Interface edits in a nanobody designed against a bacterial DUF4258 protein

The target was a bacterial DUF4258 domain-containing protein, of which the chain used may represent a single domain. The binder was a 112-residue nanobody (VHH), numbered sequentially along its chain and not by an antibody scheme.

Target sequence: MREVPNQIISLVKDHQVLFSAKARHQLDTGIFDSDDLIHSVLYGQVVKKERDEERAFHYKYTIIGPARSGITIYSCGKIVNLLEKAYFIITFHETR

Starting nanobody: EVQLVESGGGLVQAGGSLRLSCVASGITDSSYSRAWYRQPPGNERDWVATIRGDFTFYADSVKGRFTVSRDNAKNTLYLQMNSLEPEDTATYYCWDAGSRIWGQGTLVTVSS

The two are predicted to dock like this:
Amino acid sequence: MREVPNQIISLVKDHQVLFSAKARHQLDTGIFDSDDLIHSVLYGQVVKKERDEERAFHYKYTIIGPARSGITIYSCGKIVNLLEKAYFIITFHETR
Amino acid sequence: EVQLVESGGGLVQAGGSLRLSCVASGITDSSYSRAWYRQPPGNERDWVATIRGDFTFYADSVKGRFTVSRDNAKNTLYLQMNSLEPEDTATYYCWDAGSRIWGQGTLVTVSS
Repeated sequence: MREVPNQIISLVKDHQVLFSAKARHQLDTGIFDSDDLIHSVLYGQVVKKERDEERAFHYKYTIIGPARSGITIYSCGKIVNLLEKAYFIITFHETR
Repeated sequence: EVQLVESGGGLVQAGGSLRLSCVASGITDSSYSRAWYRQPPGNERDWVATIRGDFTFYADSVKGRFTVSRDNAKNTLYLQMNSLEPEDTATYYCWDAGSRIWGQGTLVTVSS
């Protein structure tokens, strides 16, 4: 288990976070909101770091961490650099 | 009947330590998260710590001072609180993710 990289923490604290269409739909229809996802990253732990198949020398991070309710969330995200750097949450789901 | 019962609260001097316990009954699935929350007088309930399997998570305000643990054989959740500060004064609640049940709470008062 490893700490969440400081770069990701900084992006999330600065509200530079993007969500995939799937993640946005889950936020709109589920029990977690974007603040819960943000909380789960800020207080989470990296359980897997893997190469991004779409971008050489870039990584995807699997993070487990608590929502504000204490329910743990399993999320996958990556740093992107579109107009500016952001942390892009690709998928998430409640753990047990 | 599913029940969570906290104990171990009391009056303690700043800098002191306390260990809280939360005994669960009627909850047999230990794979779900358990958590500690606290409610300071006149304030909302705040998350403190969560444990799920081998993963532990802490709010910034308690990181390094508090330790959450659990004993699945005794179905008991613990919170070891060290270096207590007056800001830690609150009613502490146990919560189980599977049953979504709260305990009744145990009062911790930290005097200066």

The target site comprised strand residues Q45, V47, I64 to P66 and G70 to T72, the loop at R68 and S69, helical Y43 with neighboring G44, and the chain's end, E94 to R96. Initially, the nanobody's CDR1 met R96, CDR2 lay across the strands and reached T95 and R96, and CDR3 formed a salt bridge with E94. Framework residues lay against the region around Y43 and S69.

All structures and binding outcomes described here were computed, not measured. Each variant was made from, and compared with, the best design so far, termed the parent sequence.

1. The CDR1 edit Y32K was expected to give a weaker binder. Y32 had packed against target R96, and with lysine no reliable pose was found. The edit removed an aromatic face and put a positive charge near arginine, either of which may have been unfavorable. The parent sequence was kept.

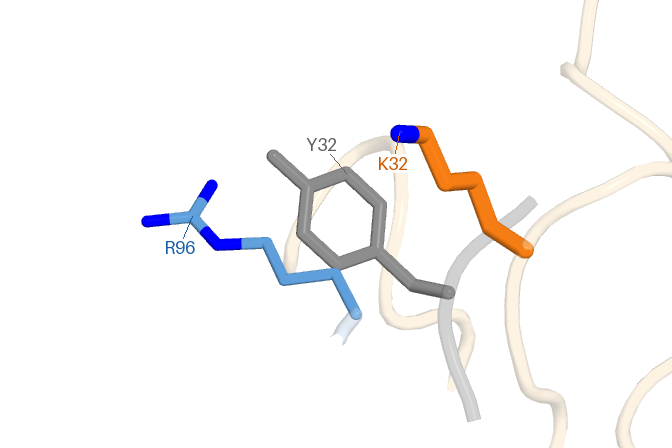
Y32K beside target R96, with the old side chain in gray, the new one in orange and the target in blue. These views use one predicted model apiece and draw its polar contacts as dashes; some don't hold up in repeat predictions, and the text doesn't count them.

2. Combining S33W in CDR1 with A59E in CDR2 ranked worse and was not retained. S33 had hydrogen-bonded to the backbone of target R96, whereas A59 had no consistent contact. The variant could not be placed with confidence. Tryptophan may have been too bulky for the serine's position, although the added glutamate could also have contributed.

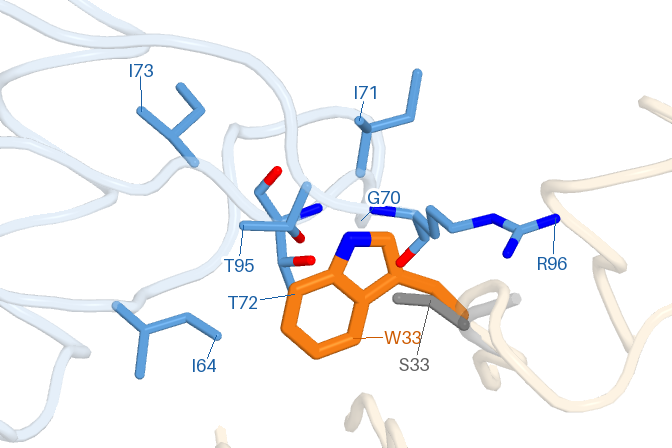
S33W, overlaid on the earlier pose, with target I64, G70 to I73, T95 and R96.

3. With R52W in CDR2 and W95F in CDR3, the nanobody was predicted to bind more tightly. R52 had hydrogen-bonded to target T95 and the R96 backbone; tryptophan gave up those bonds, kept the packing on T95 and added I64 and T72. Binder F95 packed on target I71, which W95 had only grazed. Binder R100 also gained I71, while F57 lost T72. More nonpolar contact with the strands plausibly helped, but neither edit was tested alone. Both were carried forward.

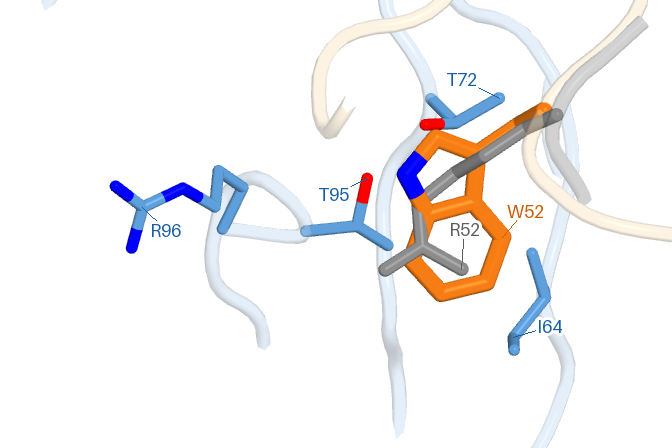
R52W with target I64, T72, T95 and R96.

4. The variant carrying S31T, W52P and R100Q ranked far better and became the parent sequence. In CDR1, T31 hydrogen-bonded to target R96 where serine had only packed, and Y32 and S33 also gained hydrogen bonds to that residue. The compact P52 kept target I64 and T72 but released T95. Q100 in CDR3 lost both the E94 salt bridge and the I71 contact. In the framework, W47 gained packing on target S69, while Y37 lost it, along with bonds to the R68 and G70 backbone. The richer network around R96 may have outweighed these losses, though no single edit could be credited.

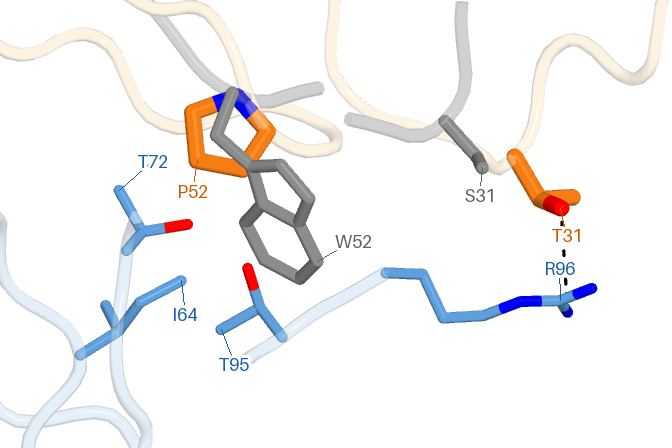
W52P and S31T with target I64, T72, T95 and R96.

5. Three CDR2 edits, T50N, P52L and F57L, made the nanobody far less likely to bind, by the model. T50 had hydrogen-bonded to the backbone of target G70, P52 had packed on I64 and T72, and F57 had covered G44, Q45, I64 to P66 and T72. No dependable pose emerged, so the responsible edit could not be identified, and all three were discarded.

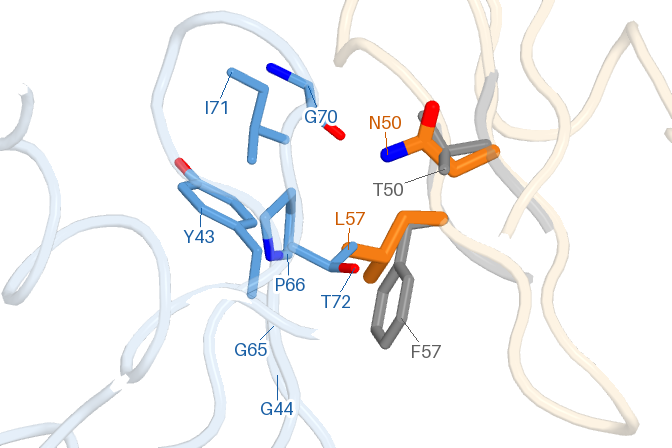
F57L and T50N, overlaid on the earlier pose, with target Y43, G44, G65, P66 and G70 to T72.

6. The pair D54Y and F57Q, both in CDR2, was expected to yield a much weaker binder and was dropped. D54 had only brushed target M1, whereas F57 had lain over a broad patch including G44 and G65. Glycines leave the backbone exposed for a flat ring to rest on, a role that flexible, polar glutamine would probably fill poorly. The variant's pose was uncertain, and an effect of D54Y could not be excluded.

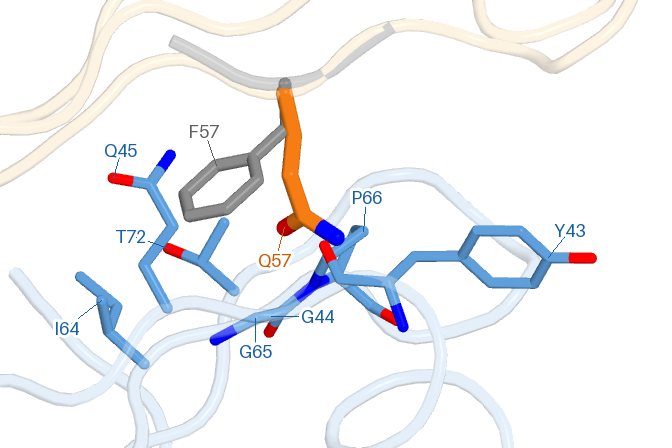
F57Q, overlaid on the earlier pose, with target Y43 to Q45, I64 to P66 and T72.

7. T31Q together with F55L was predicted to bind far more weakly. The longer Q31 scarcely reached target R96 and lost the threonine's hydrogen bond. In CDR2, L55 kept target M1 and I64 but lost Q45 and V47, and binder P52 lost I64. Both loops thus gave up contacts, suggesting that reach and shape mattered even when polarity was conserved. Neither edit was kept.

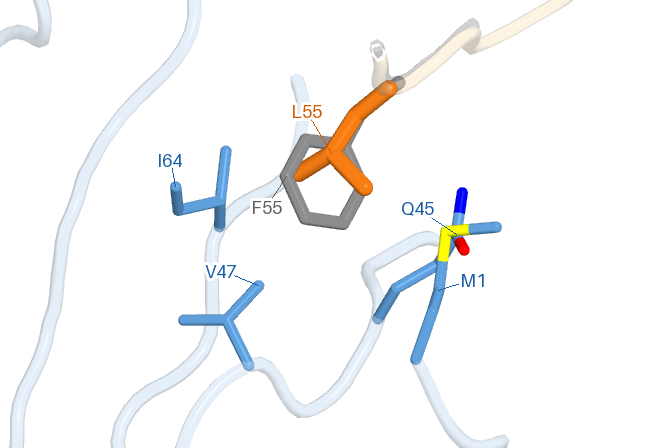
F55L with target M1, Q45, V47 and I64.

8. When S33W was combined with F57Q, the variant ranked much worse and was set aside. S33 had bonded to the backbone of target R96, partly through its own backbone, and F57 had covered the patch around G65. No credible pose remained. Each edit had already appeared in a poorer variant, but never alone, so their effects stayed entangled.

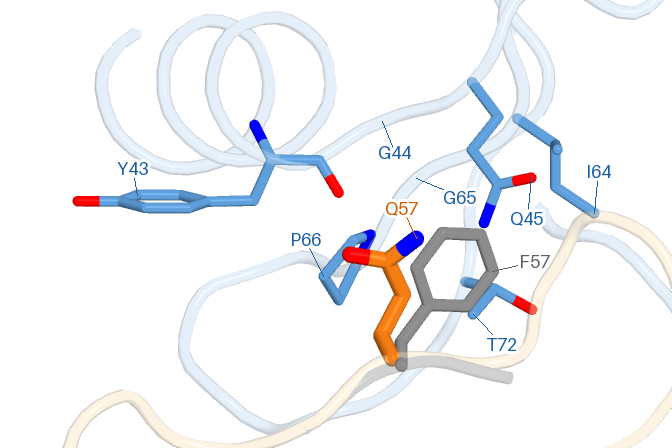
F57Q, overlaid on the earlier pose, beside target Y43 to Q45, I64 to P66 and T72.

9. F57L on its own left the nanobody much less likely to bind, by the model, and the parent sequence stood. The packing across target G44, Q45, I64 to P66 and T72 gave way to an unresolved pose. Since leucine is also hydrophobic, the patch apparently required the breadth and flatness of the phenyl ring. This edit could by itself have accounted for the decline in variant 5.

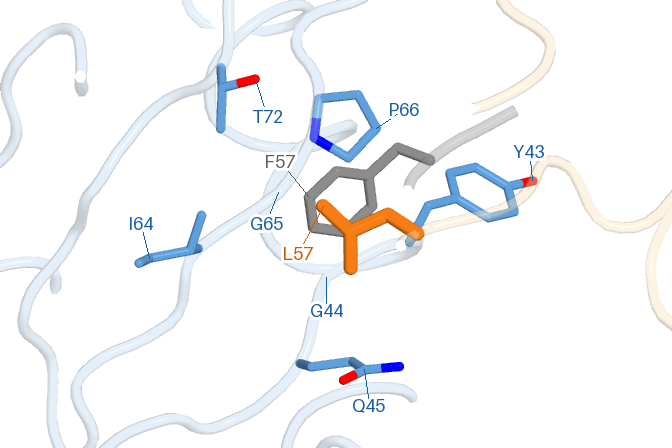
F57L with target Y43 to Q45, I64 to P66 and T72.

10. The CDR3 edit A97N was expected to give a stronger binder. Alanine had made no lasting contact, whereas asparagine lightly touched target E94, T95 and R96; binder T50 also gained packing on T72. A small amide is chemically suited to this polar end of the target, but such marginal contacts did not clearly explain the gain. The variant became the parent sequence.

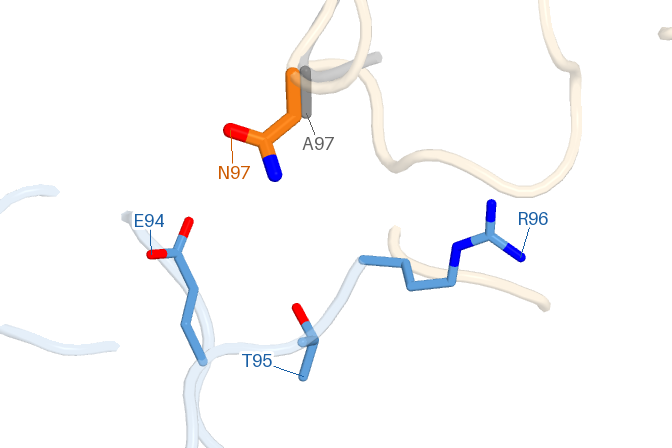
A97N with target E94, T95 and R96.

11. Tested alone, P52L ranked far worse and was not adopted. Leucine kept target I64 but exchanged T72 for T95, and binder T50 lost T72 as well. Proline may have held CDR2 in a shape that seated both binder residues on T72, which a longer, more flexible residue did not reproduce.

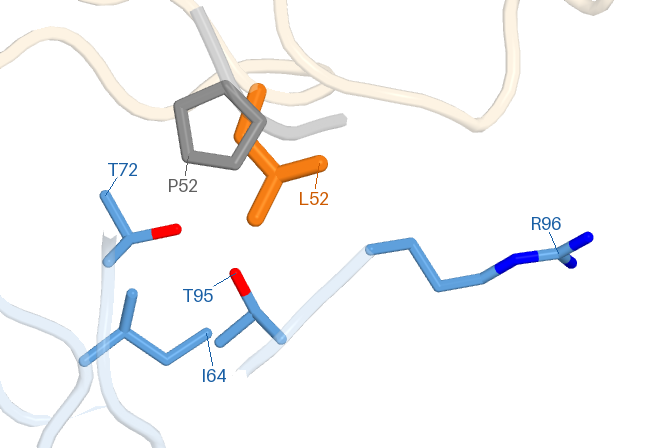
P52L with target I64, T72, T95 and R96.

12. P52Y, at the same position, was predicted to bind much more weakly and was likewise discarded. Tyrosine kept target I64, lost T72 and extended to Y74, T95 and R96, while framework D60 gained a hydrogen bond and packing with target Y43. A wider set of contacts therefore brought no benefit. As with leucine, the loss of proline's constraint or of its fit against T72 was a plausible cause.

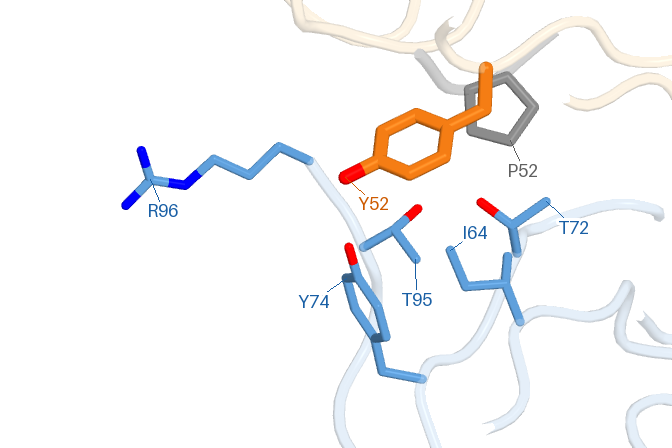
P52Y with target I64, T72, Y74, T95 and R96.

13. The variant with T31G and F57W was far less likely to bind, by the model, and had no trustworthy pose. Glycine removed the side chain at a position that had hydrogen-bonded to target R96. Tryptophan remained aromatic but may have been too large for the place F57 had occupied over G65 and P66. Either change could have been responsible, and the parent sequence was retained.

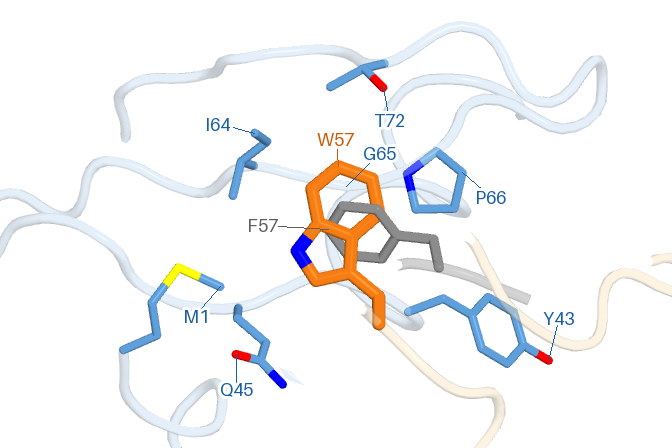
F57W with target M1, Y43, Q45, I64 to P66 and T72.

14. Editing consecutive CDR2 residues with F55Y, T56N and F57V was expected to produce a far weaker binder. F55 had packed on target Q45, V47 and I64, and T56 had bonded to Q45 through its backbone. That bond could in principle survive a side-chain change, but valine, smaller even than leucine, was unlikely to replace the F57 ring. The pose was undetermined, leaving this an inference, and the edits were dropped.

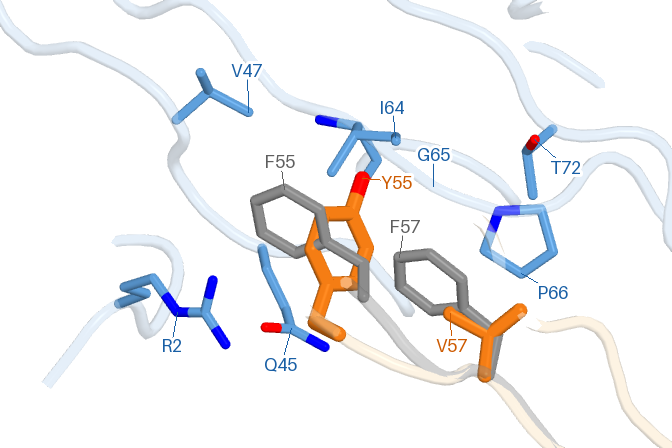
F57V and F55Y, overlaid on the earlier pose, with target R2, Q45, V47, I64 to P66 and T72.

15. T31P, F55Y and F57Y together ranked much worse and were not carried forward. Proline lacked the hydroxyl of T31, the residue that had bonded to target R96. Each tyrosine preserved a ring but added a polar group that may have been awkward to bury against the target's strands. With no secure pose and three edits, the variant did not establish whether either tyrosine was tolerable alone.

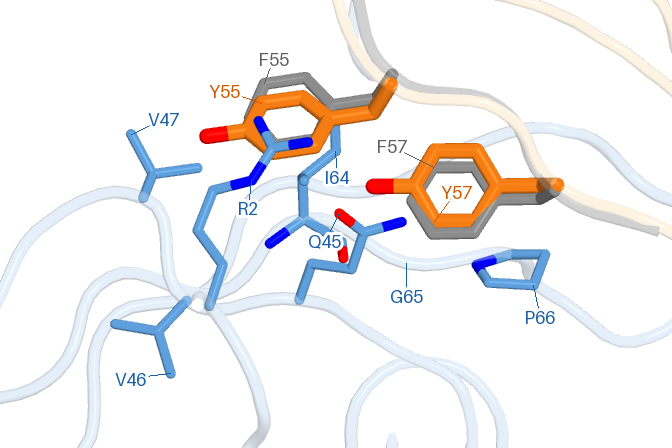
F57Y and F55Y, overlaid on the earlier pose, with target R2, Q45 to V47 and I64 to P66.

16. With T31W and S33D in CDR1, the nanobody was predicted to bind far more weakly, so the parent sequence remained. Both original residues had hydrogen-bonded to target R96, and the variant could not be reliably positioned. Aspartate might seem suited to an arginine, but S33 had engaged the backbone of R96, where a negative charge could be unwelcome. Tryptophan may also have crowded the site.

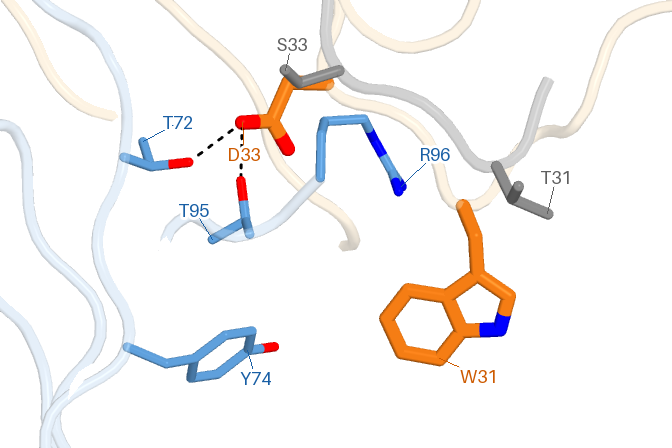
S33D and T31W with target T72, Y74, T95 and R96.

17. The combination of D29N, Y32W and F55P was expected to be a much weaker binder and was not kept. Asparagine removed the charge behind the D29 salt bridge to target R96. Tryptophan replaced a tyrosine that had both packed on and hydrogen-bonded to R96, and proline removed the aromatic ring lying on Q45, V47 and I64. No convincing pose was obtained, and the individual costs could not be separated.

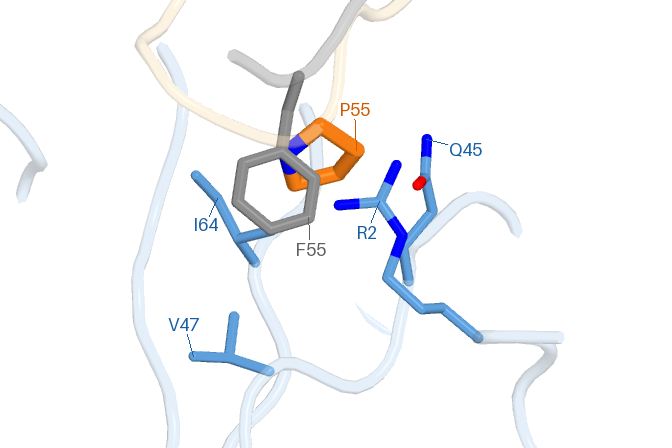
F55P, overlaid on the earlier pose, with target R2, Q45, V47 and I64.

The best design overall was variant 10, which differed from the starting nanobody by S31T, R52P, W95F, A97N and R100Q. It ranked far better than the start, and its interface was predicted with confidence.

Final nanobody: EVQLVESGGGLVQAGGSLRLSCVASGITDSTYSRAWYRQPPGNERDWVATIPGDFTFYADSVKGRFTVSRDNAKNTLYLQMNSLEPEDTATYYCFDNGSQIWGQGTLVTVSS

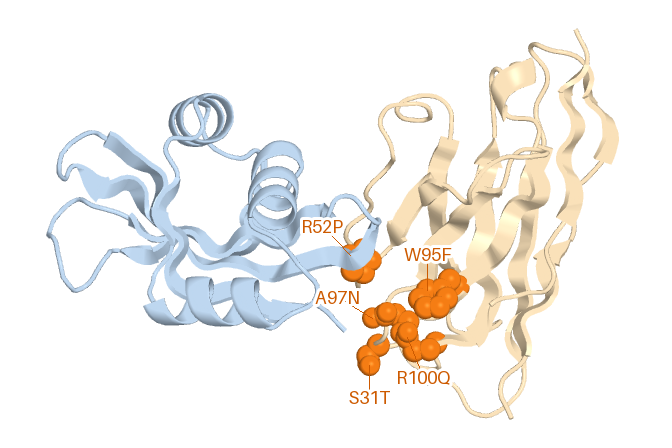
The final complex, with the target in pale blue, the nanobody in pale orange and side chains differing from the start as orange spheres.

Taken together, the predictions favored a binder that engaged two regions of the target. Around target R96, they favored an acidic residue at binder position 29, small hydroxyl-bearing residues at 31 and 33, and tyrosine at 32, with asparagine nearby at 97. On the target's strands, they favored phenylalanine at binder position 57 over G44, Q45, I64 to P66 and T72, phenylalanine at 55 against Q45, V47 and I64, and proline at 52 against I64 and T72. Binder Y37 and T50 added hydrogen bonds to the target backbone at S69 and G70, the T56 backbone bonded to Q45, and W47 packed on P66, S69 and G70. The salt bridge to target E94 appeared dispensable.

The clearest changes to avoid, each tested alone, were lysine at binder position 32, leucine or tyrosine in place of P52, and leucine in place of F57. The predictions also disfavored every replacement tried for T31, S33 and F55, and all others for F57, although that evidence came only from combined edits.